Researcher: The surface this nanobody covers is a mostly helical patch on an EthD domain-containing protein from Diaporthales, with acidic side chains among small and hydrophobic ones.

The target sequence is: MASTTSHVTVLYPNKEGYKFDMDYYLKKHMPLVQDKWGSFGLKQYYVTDLRGEDQPYTVTCTLVWEGGLEGFAKGVEAAGAEVMGDVSNFSSEQPLLIKGSVVGTMN

The starting binder is: QVQLVESGGGLVQSGDSLRLSCTASGRIDSNYFLGWYRQAPGKRRELVADIIYAGKTNYADSVKGRFTISRDNTKDTVYLQMNSLKPEDTAVYYCNAFDSRSMTLYWGKGTQVTVSS

Modelled complex:
């Protein structure tokens, strides 16, 4: 039986002079993501604030996909341009995306 | 790098039609979505329509039935046929290319569409 859980993590680079509107991100952008991608297997997301420390990224979001990365691929086809097109409304930086299957958990 | 050049904007009357076009410079492949966004004064940029390489389309609800997006993959060109234009369609229209592999967006400089009553 194949793995049913995958993560897609979105990482916003820490560049001098960056701007990031966390209120818009949480109140507008992430609800858009859930609206567009929930039916493709997006089960949960976690937004992590990394600002205030000298780290390579300022904000990350881990998207938890039930049913693997096939759901993410279908979501991108259906609404990827729209989701990514909203980024300029809250971030000066284009994000990086990394993705993979979950191969271990507690227990 | 992808460069995008829009054309076809202008001033028209309510009920008129316009056709926008946008050509992507450089060779884009089958992973690129092409599309149109618009931004009215004081408003956020919003999706109007996009189209994937295979031809599947997405439209904003406010333009369904009035606007038609199409693409010519041999010319790396996307078109927006805008029929039954209304004053609320007045905006700067931006061409967009989206590389679905890297999740990278490219934007044109925009073309003004003004619809008078």
């Amino acid at each position: 039986m194949a793995s049913t859980t995958s993560h897609v993590t979105v990482l916003y680079p820490n560049k001098e002079g960056y701007k990031f509107d966390m209120d818009y991100y949480l109140k507008k952008h992430m609800p858009l993501v859930q609206d567009k991608w929930g039916s493709f297997g997006l089960k949960q997301y976690y937004v992590t604030d990394l600002r205030g420390e000298d780290q390579p990224y300022t904000v990350t979001c881990t998207l938890v996909w039930e049913g693997g990365l096939e759901g993410f691929a279908k979501g991108v086809e259906a609404a990827g341009a729209e989701v990514m097109g909203d980024v300029s409304n809250f971030s000066s930086e284009q994000p990086l995306l990394i993705k993979g299957s979950v191969v271990g958990t507690m227990n | 790098q992808v460069q995008l050049v829009e054309s076809g904007g202008g001033l028209v009357q309510s009920g008129d039609s316009l056709r926008l076009s946008c050509t992507a410079s450089g060779r884009i492949d089958s992973n690129y979505f092409l599309g149109w966004y618009r931004q009215a004064p004081g408003k956020r940029r919003e999706l109007v329509a996009d189209i994937i390489y295979a031809g599947k389309t997405n439209y904003a609800d406010s333009v369904k039935g009035r606007f038609t997006i199409s693409r010519d993959n041999t010319k790396d060109t996307v078109y927006l046929q805008m029929n039954s234009l209304k004053p609320e369609d007045t905006a700067v229209y931006y061409c967009n290319a989206f590389d679905s592999r890297s999740m990278t967006l490219y934007w044109g400089k925009g073309t003004q569409v003004t619809v008078s009553s």

Modeller: Every structure and binding effect we discuss is inferred by computation, and none is measured. Numbering runs sequentially along each chain, without an antibody scheme.

Researcher: The binder's Phe33, in CDR1, rests against the target's Glu77. What's the predicted effect on binding of histidine in place of Phe33?

Modeller: Neutral, so phenylalanine stays. His33 lies against the target's Glu77 and Ala81 and hydrogen-bonds to Glu77. The binder's Arg44 gains a salt bridge to target Asp21, and both it and binder Arg45 gain hydrogen bonds to target Asn89. Histidine may simply replace one flat ring with another, as the extra polar contacts bring no clear benefit.

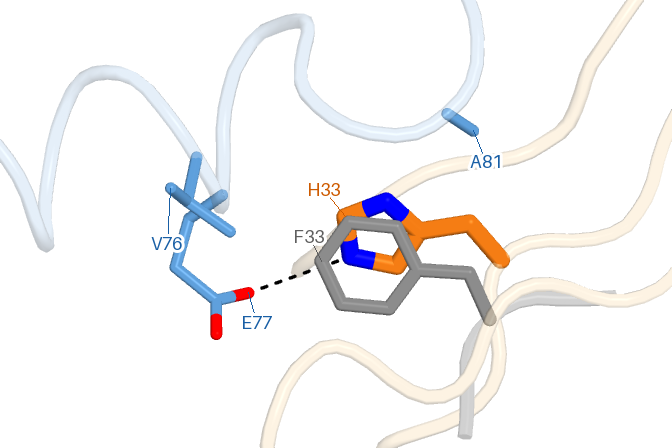
Histidine in place of Phe33, with the old side chain gray, the new one orange, and the target's Val76, Glu77 and Ala81 blue. Each close-up shows one of several predicted models, with close polar atoms joined by dashes; the text goes by what most predictions agree on, which may be fewer bonds.

Researcher: The binder's Asp50, in CDR2, has no stable contact with the target. Does the variant with isoleucine in place of Asp50 lose affinity?

Modeller: No, predicted affinity is preserved. Ile50 meets the target's Ala81, and binder Trp107 settles against target Gly85. These small nonpolar contacts apparently offer no net gain, and the change is not kept.

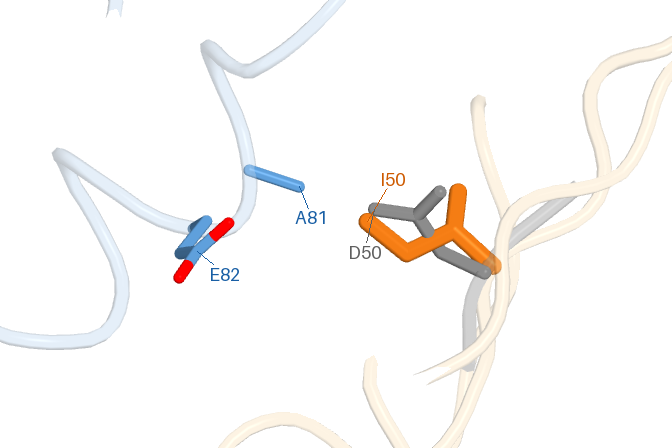
Isoleucine in place of Asp50, with the target's Ala81 and Glu82.

Researcher: In CDR3, the binder's Thr104 also lacks a lasting contact. Imagine a version differing from the running best only by leucine in place of Thr104. How would its affinity compare?

Modeller: Much higher, by prediction, and it becomes the running best. Leu104 only grazes the target's Gln94, while the backbone of binder Arg45 gains a hydrogen bond to target Asn89. Leucine may favor a loop shape that seats the binder better, but its own contact doesn't explain so large a gain.

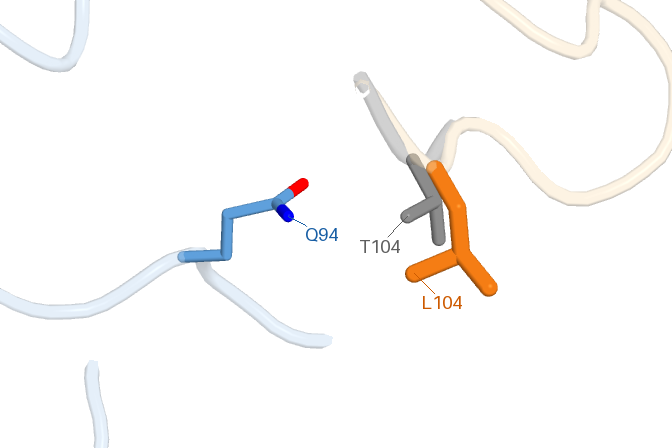
Leucine in place of Thr104, with the target's Gln94.

Researcher: In this running best, Ile52 of the binder's CDR2 leans on the target's Ala78. Is tyrosine in place of Ile52 an upgrade?

Modeller: No, a large predicted downgrade, and it is dropped. Tyr52 just brushes the target's Glu77, and the binder's Tyr53 loses its contact with that glutamate. There may be too little room beside the helix for a long, rigid side chain.

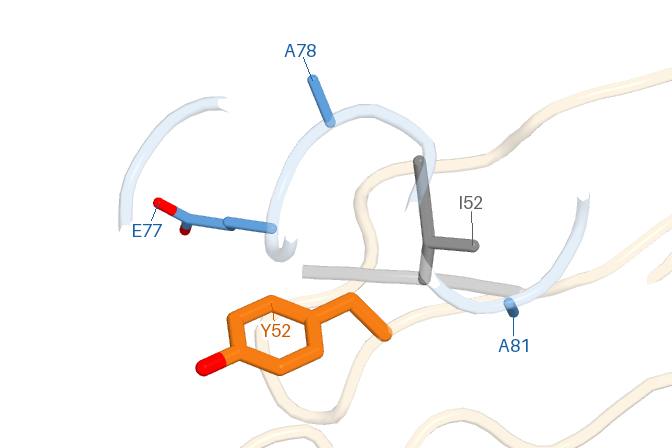
Tyrosine in place of Ile52, with the target's Glu77, Ala78 and Ala81.

Researcher: The binder's neighboring Tyr53 sits against the target's Glu77. What's the effect of methionine in place of Tyr53?

Modeller: Negative for predicted binding, so tyrosine remains. Met53 still touches that glutamate, which leaves the loss without an obvious cause. A broad ring may cover the glutamate's carbon chain better than a thin, flexible side chain does.

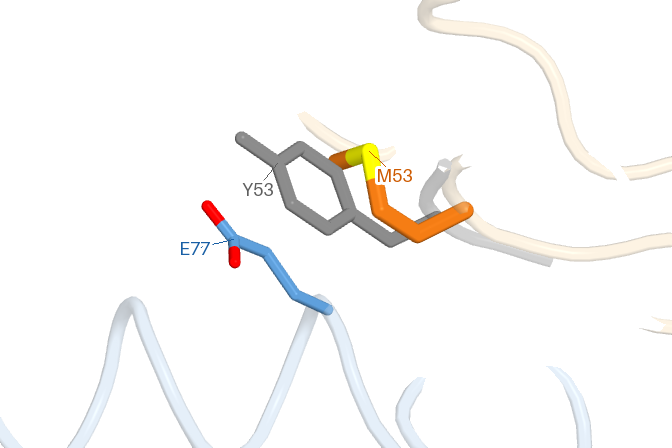
Methionine in place of Tyr53, with the target's Glu77.

Researcher: The binder's Phe33 now spans the target's Glu77 and Ala81. Does the variant with methionine in place of Phe33 lose affinity?

Modeller: Yes, a great deal of predicted affinity is lost, and the change is discarded. The binder can't be placed reliably on the target, so there are no new contacts to describe. With histidine tolerated earlier, a flat ring seems to matter here.

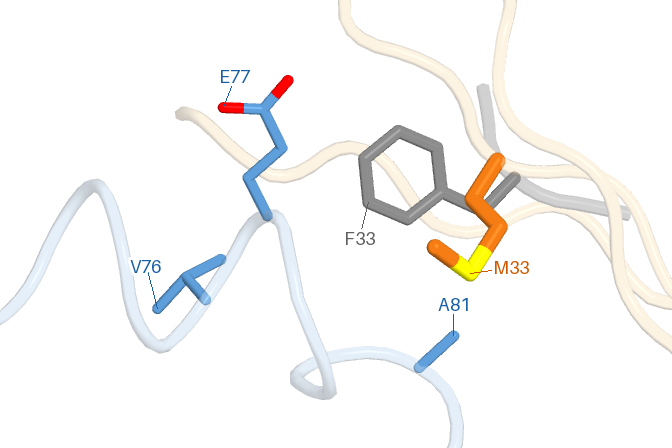
Methionine in place of Phe33, with the target's Val76, Glu77 and Ala81.

Researcher: Return to the binder's Ile52, against the target's Ala78. With serine in place of Ile52, how would affinity compare?

Modeller: It is predicted to be much higher, and Ser52 joins Leu104 in the running best. Serine holds no steady contact, but binder Asn58 gains a hydrogen bond to target Glu82. Less bulk may let CDR2 settle more comfortably, which fits tyrosine's poor showing. Binder Tyr53 loses its contact with target Glu77 here too, so that loss alone is unlikely to explain the tyrosine result.

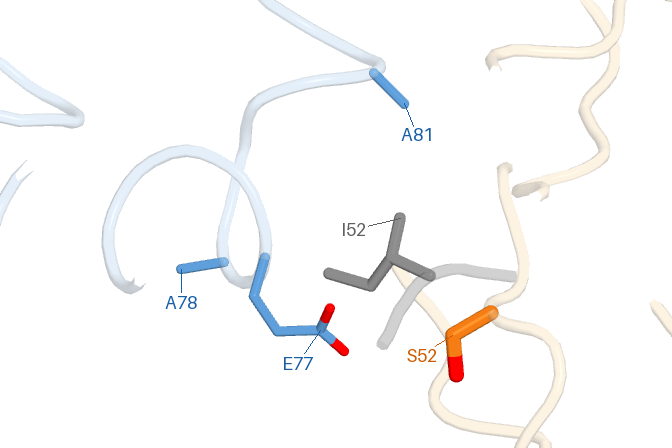
Serine in place of Ile52, with the target's Glu77, Ala78 and Ala81.

Researcher: Lys56, in the binder's CDR2, has no consistent partner on the target. Is arginine in place of Lys56 an upgrade?

Modeller: No, more of a sidegrade in the predictions, and lysine stays. Arg56 hydrogen-bonds to the backbone of the target's Glu77 and Ala78 and rests on Ala78. The cost of fixing a long side chain in place and stripping its water may cancel those gains.

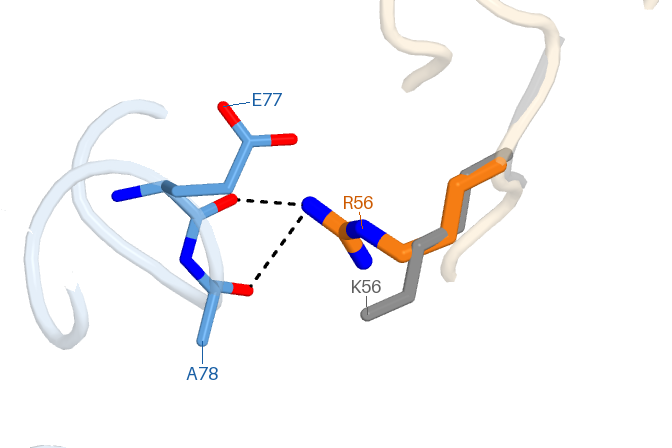
Arginine in place of Lys56, with the target's Glu77 and Ala78.

Researcher: The binder's Asp50 now lightly touches the target's Ala81 and Glu82. What does phenylalanine in place of Asp50 do to predicted binding?

Modeller: The effect is negative, so aspartate is retained. Phe50 presses on the target's Ala81 and binder Met103 reaches target Phe72, but the hydrogen bond from binder Asn58 to target Glu82 disappears. The ring may disturb the way CDR2 now sits.

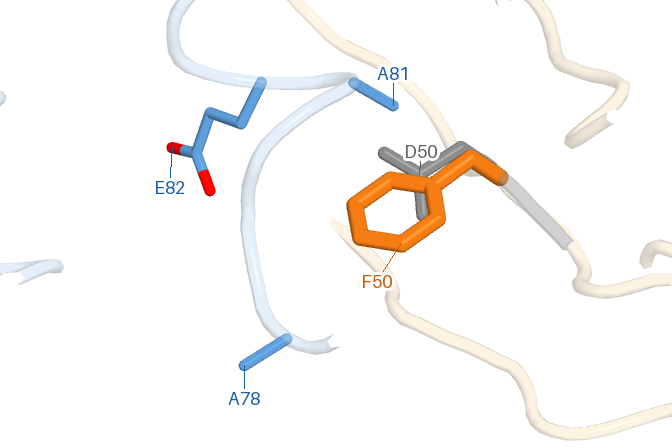
Phenylalanine in place of Asp50, with the target's Ala78, Ala81 and Glu82.

Researcher: Phe98, in the binder's CDR3, nestles among the target's Val76, Gly80, Ala81 and Met84. Does tyrosine in place of Phe98 cost affinity?

Modeller: Yes, the predicted loss is large, and phenylalanine stays. No dependable bound arrangement emerges. The only addition is a hydroxyl, which probably finds neither room nor a hydrogen-bond partner on this nonpolar patch.

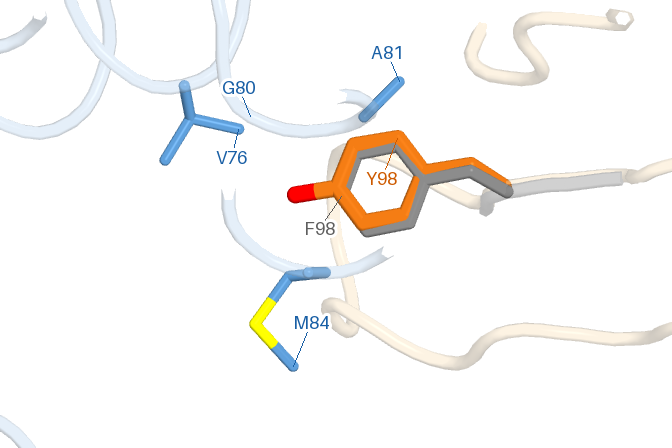
Tyrosine in place of Phe98, with the target's Val76, Gly80, Ala81 and Met84.

Researcher: The binder's Phe33 still covers the target's Glu77 and Ala81. Imagine leucine in place of Phe33. How would that compare with the running best?

Modeller: Its computed affinity is far lower, so it is set aside. Leu33 scarcely reaches the target's Ala81. Binder Arg44 loses its salt bridge to target Asp21, and binder Leu47 and Asn58 both lose contact with target Glu82. The ring may help position the wider interface.

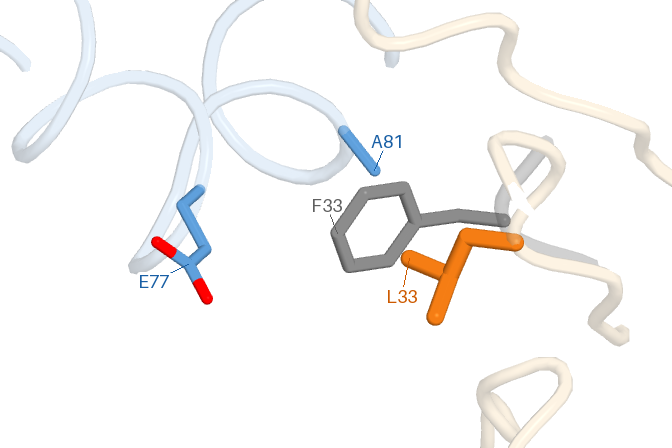
Leucine in place of Phe33, with the target's Glu77 and Ala81.

Researcher: At that same contact with the target's Glu77 and Ala81, is isoleucine in place of Phe33 an upgrade?

Modeller: No, a predicted downgrade, and it isn't kept. Ile33 holds on to the target's Ala81 but not Glu77. Methionine, leucine and isoleucine all fall short, suggesting that hydrophobicity can't substitute for the ring's shape.

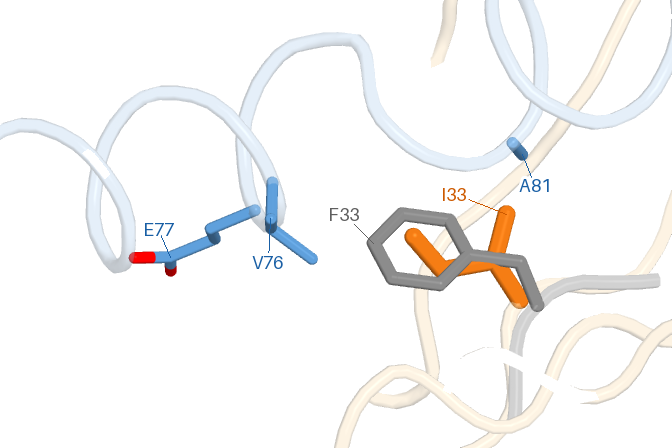
Isoleucine in place of Phe33, with the target's Val76, Glu77 and Ala81.

Researcher: Back to the binder's Asp50, skimming the target's Ala81 and Glu82. What's the effect of glutamine in place of Asp50?

Modeller: Strongly negative for modelled binding, so the running best stands. Gln50 makes only glancing contact with the target's Ala78, Ala81 and Glu82, and binder Met103 picks up target Phe72. These contacts don't account for the drop.

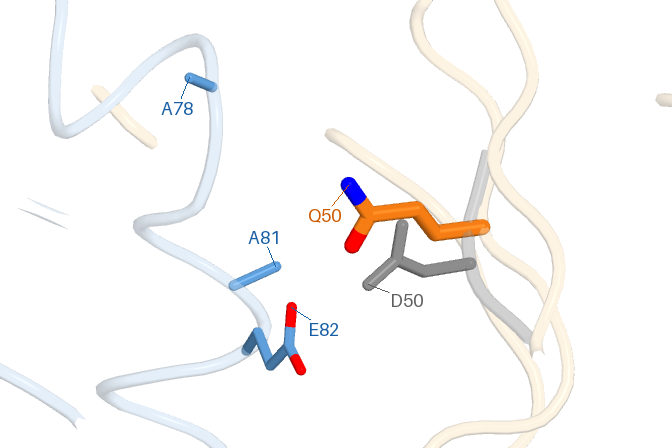
Glutamine in place of Asp50, with the target's Ala78, Ala81 and Glu82.

Researcher: Asparagine in place of Asp50 keeps the size but removes the charge beside those same target residues, Ala81 and Glu82. Does that variant lose affinity?

Modeller: Yes, predicted affinity falls sharply, and aspartate stays again. Asn50 makes the same faint contacts. Removing a negative charge near a glutamate would usually be expected to help. Aspartate might support the binder's local structure in this version, but isoleucine is tolerated in the starting design, so the cause remains unclear.

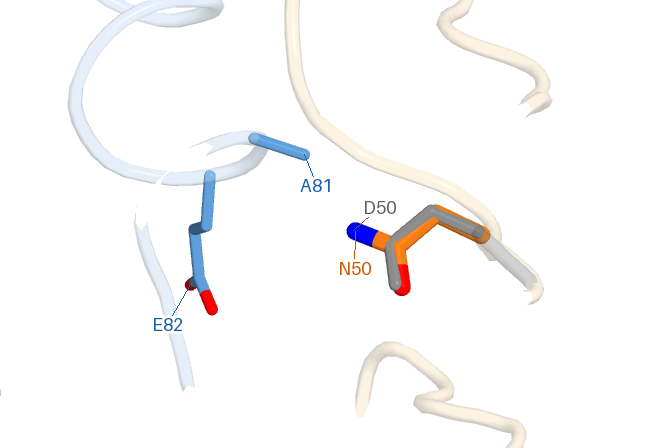
Asparagine in place of Asp50, with the target's Ala81 and Glu82.

Researcher: The binder's Leu105, in CDR3, lies against the target's Met84, and its backbone hydrogen-bonds to target Gln94. How would a version with valine in place of Leu105 compare?

Modeller: It has higher predicted affinity and becomes the running best. Val105 keeps both interactions, so no new contact explains the gain. Valine is shorter and favors an extended backbone, which may steady this stretch of CDR3.

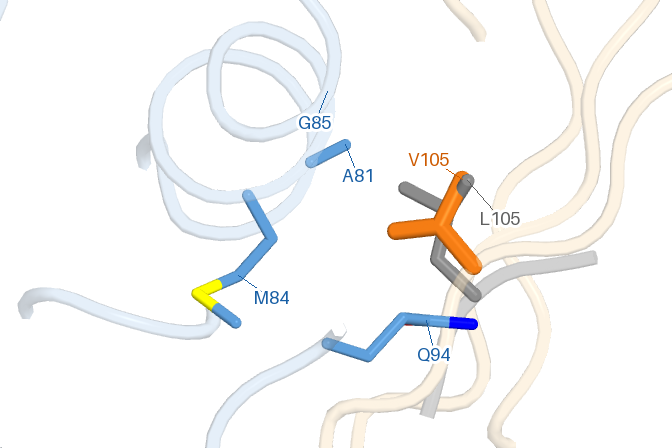
Valine in place of Leu105, with the target's Ala81, Met84, Gly85 and Gln94.

Researcher: Next to it, the binder's Leu104 only brushes the target's Gln94. Is isoleucine in place of Leu104 an upgrade?

Modeller: No, a predicted sidegrade, so leucine remains. Ile104 touches that glutamine just as lightly. The two side chains are alike in size and hydrophobicity, and where they branch seems to matter little here.

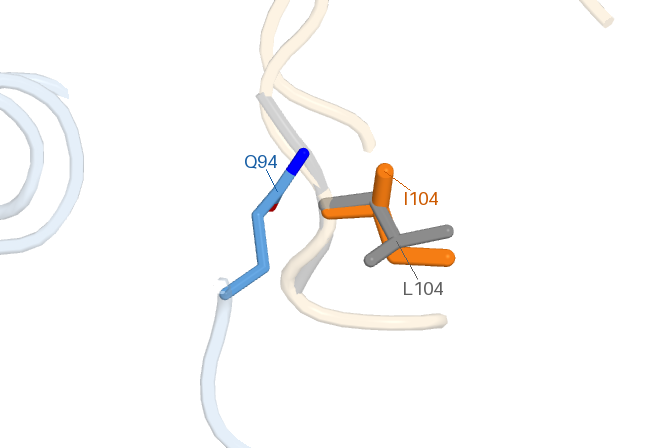
Isoleucine in place of Leu104, with the target's Gln94.

Researcher: Which design is best overall?

Modeller: The one with serine in place of Ile52, leucine in place of Thr104 and valine in place of Leu105. It is predicted to bind far better than the starting design, and its interface is modelled with confidence.

Its sequence is: QVQLVESGGGLVQSGDSLRLSCTASGRIDSNYFLGWYRQAPGKRRELVADISYAGKTNYADSVKGRFTISRDNTKDTVYLQMNSLKPEDTAVYYCNAFDSRSMLVYWGKGTQVTVSS

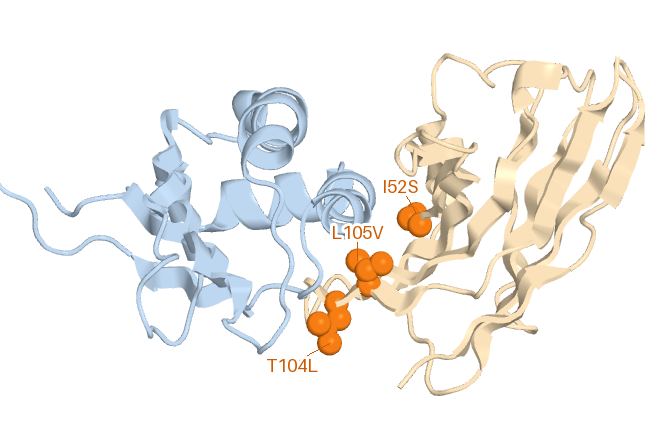
The whole final complex, with the target pale blue, the binder pale orange, and the binder's changed side chains, Ser52, Leu104 and Val105, as orange spheres.

Researcher: What does this target want from a binder?

Modeller: The predictions favor a nonpolar CDR3 center, with Phe98 on the target's Val76, Gly80, Ala81 and Met84, Met103 on the target's Val76, Met84 and Leu97, and a compact Val105 on that same Met84. The binder's framework contributes contacts too, though no variant changes those residues: Tyr37 and Trp107 cover target Gly85, Arg44 pairs with target Asp21, and Arg44 and Arg45 hydrogen-bond to target Asn89.

Elsewhere on the binder, they favor a flat ring at 33, tyrosine over methionine at 53, a small serine at 52, and leucine or isoleucine at 104. The largest predicted gains come at 52 and 104, from side chains that hardly meet the target, whereas added hydrogen bonds at 33 and 56 bring no clear benefit. The predictions argue against an aliphatic side chain at 33, bulk at 52, a hydroxyl on the ring at 98 and, once Ser52 and Leu104 are present, phenylalanine or an amide in place of Asp50, despite its like charge near the target's Glu82.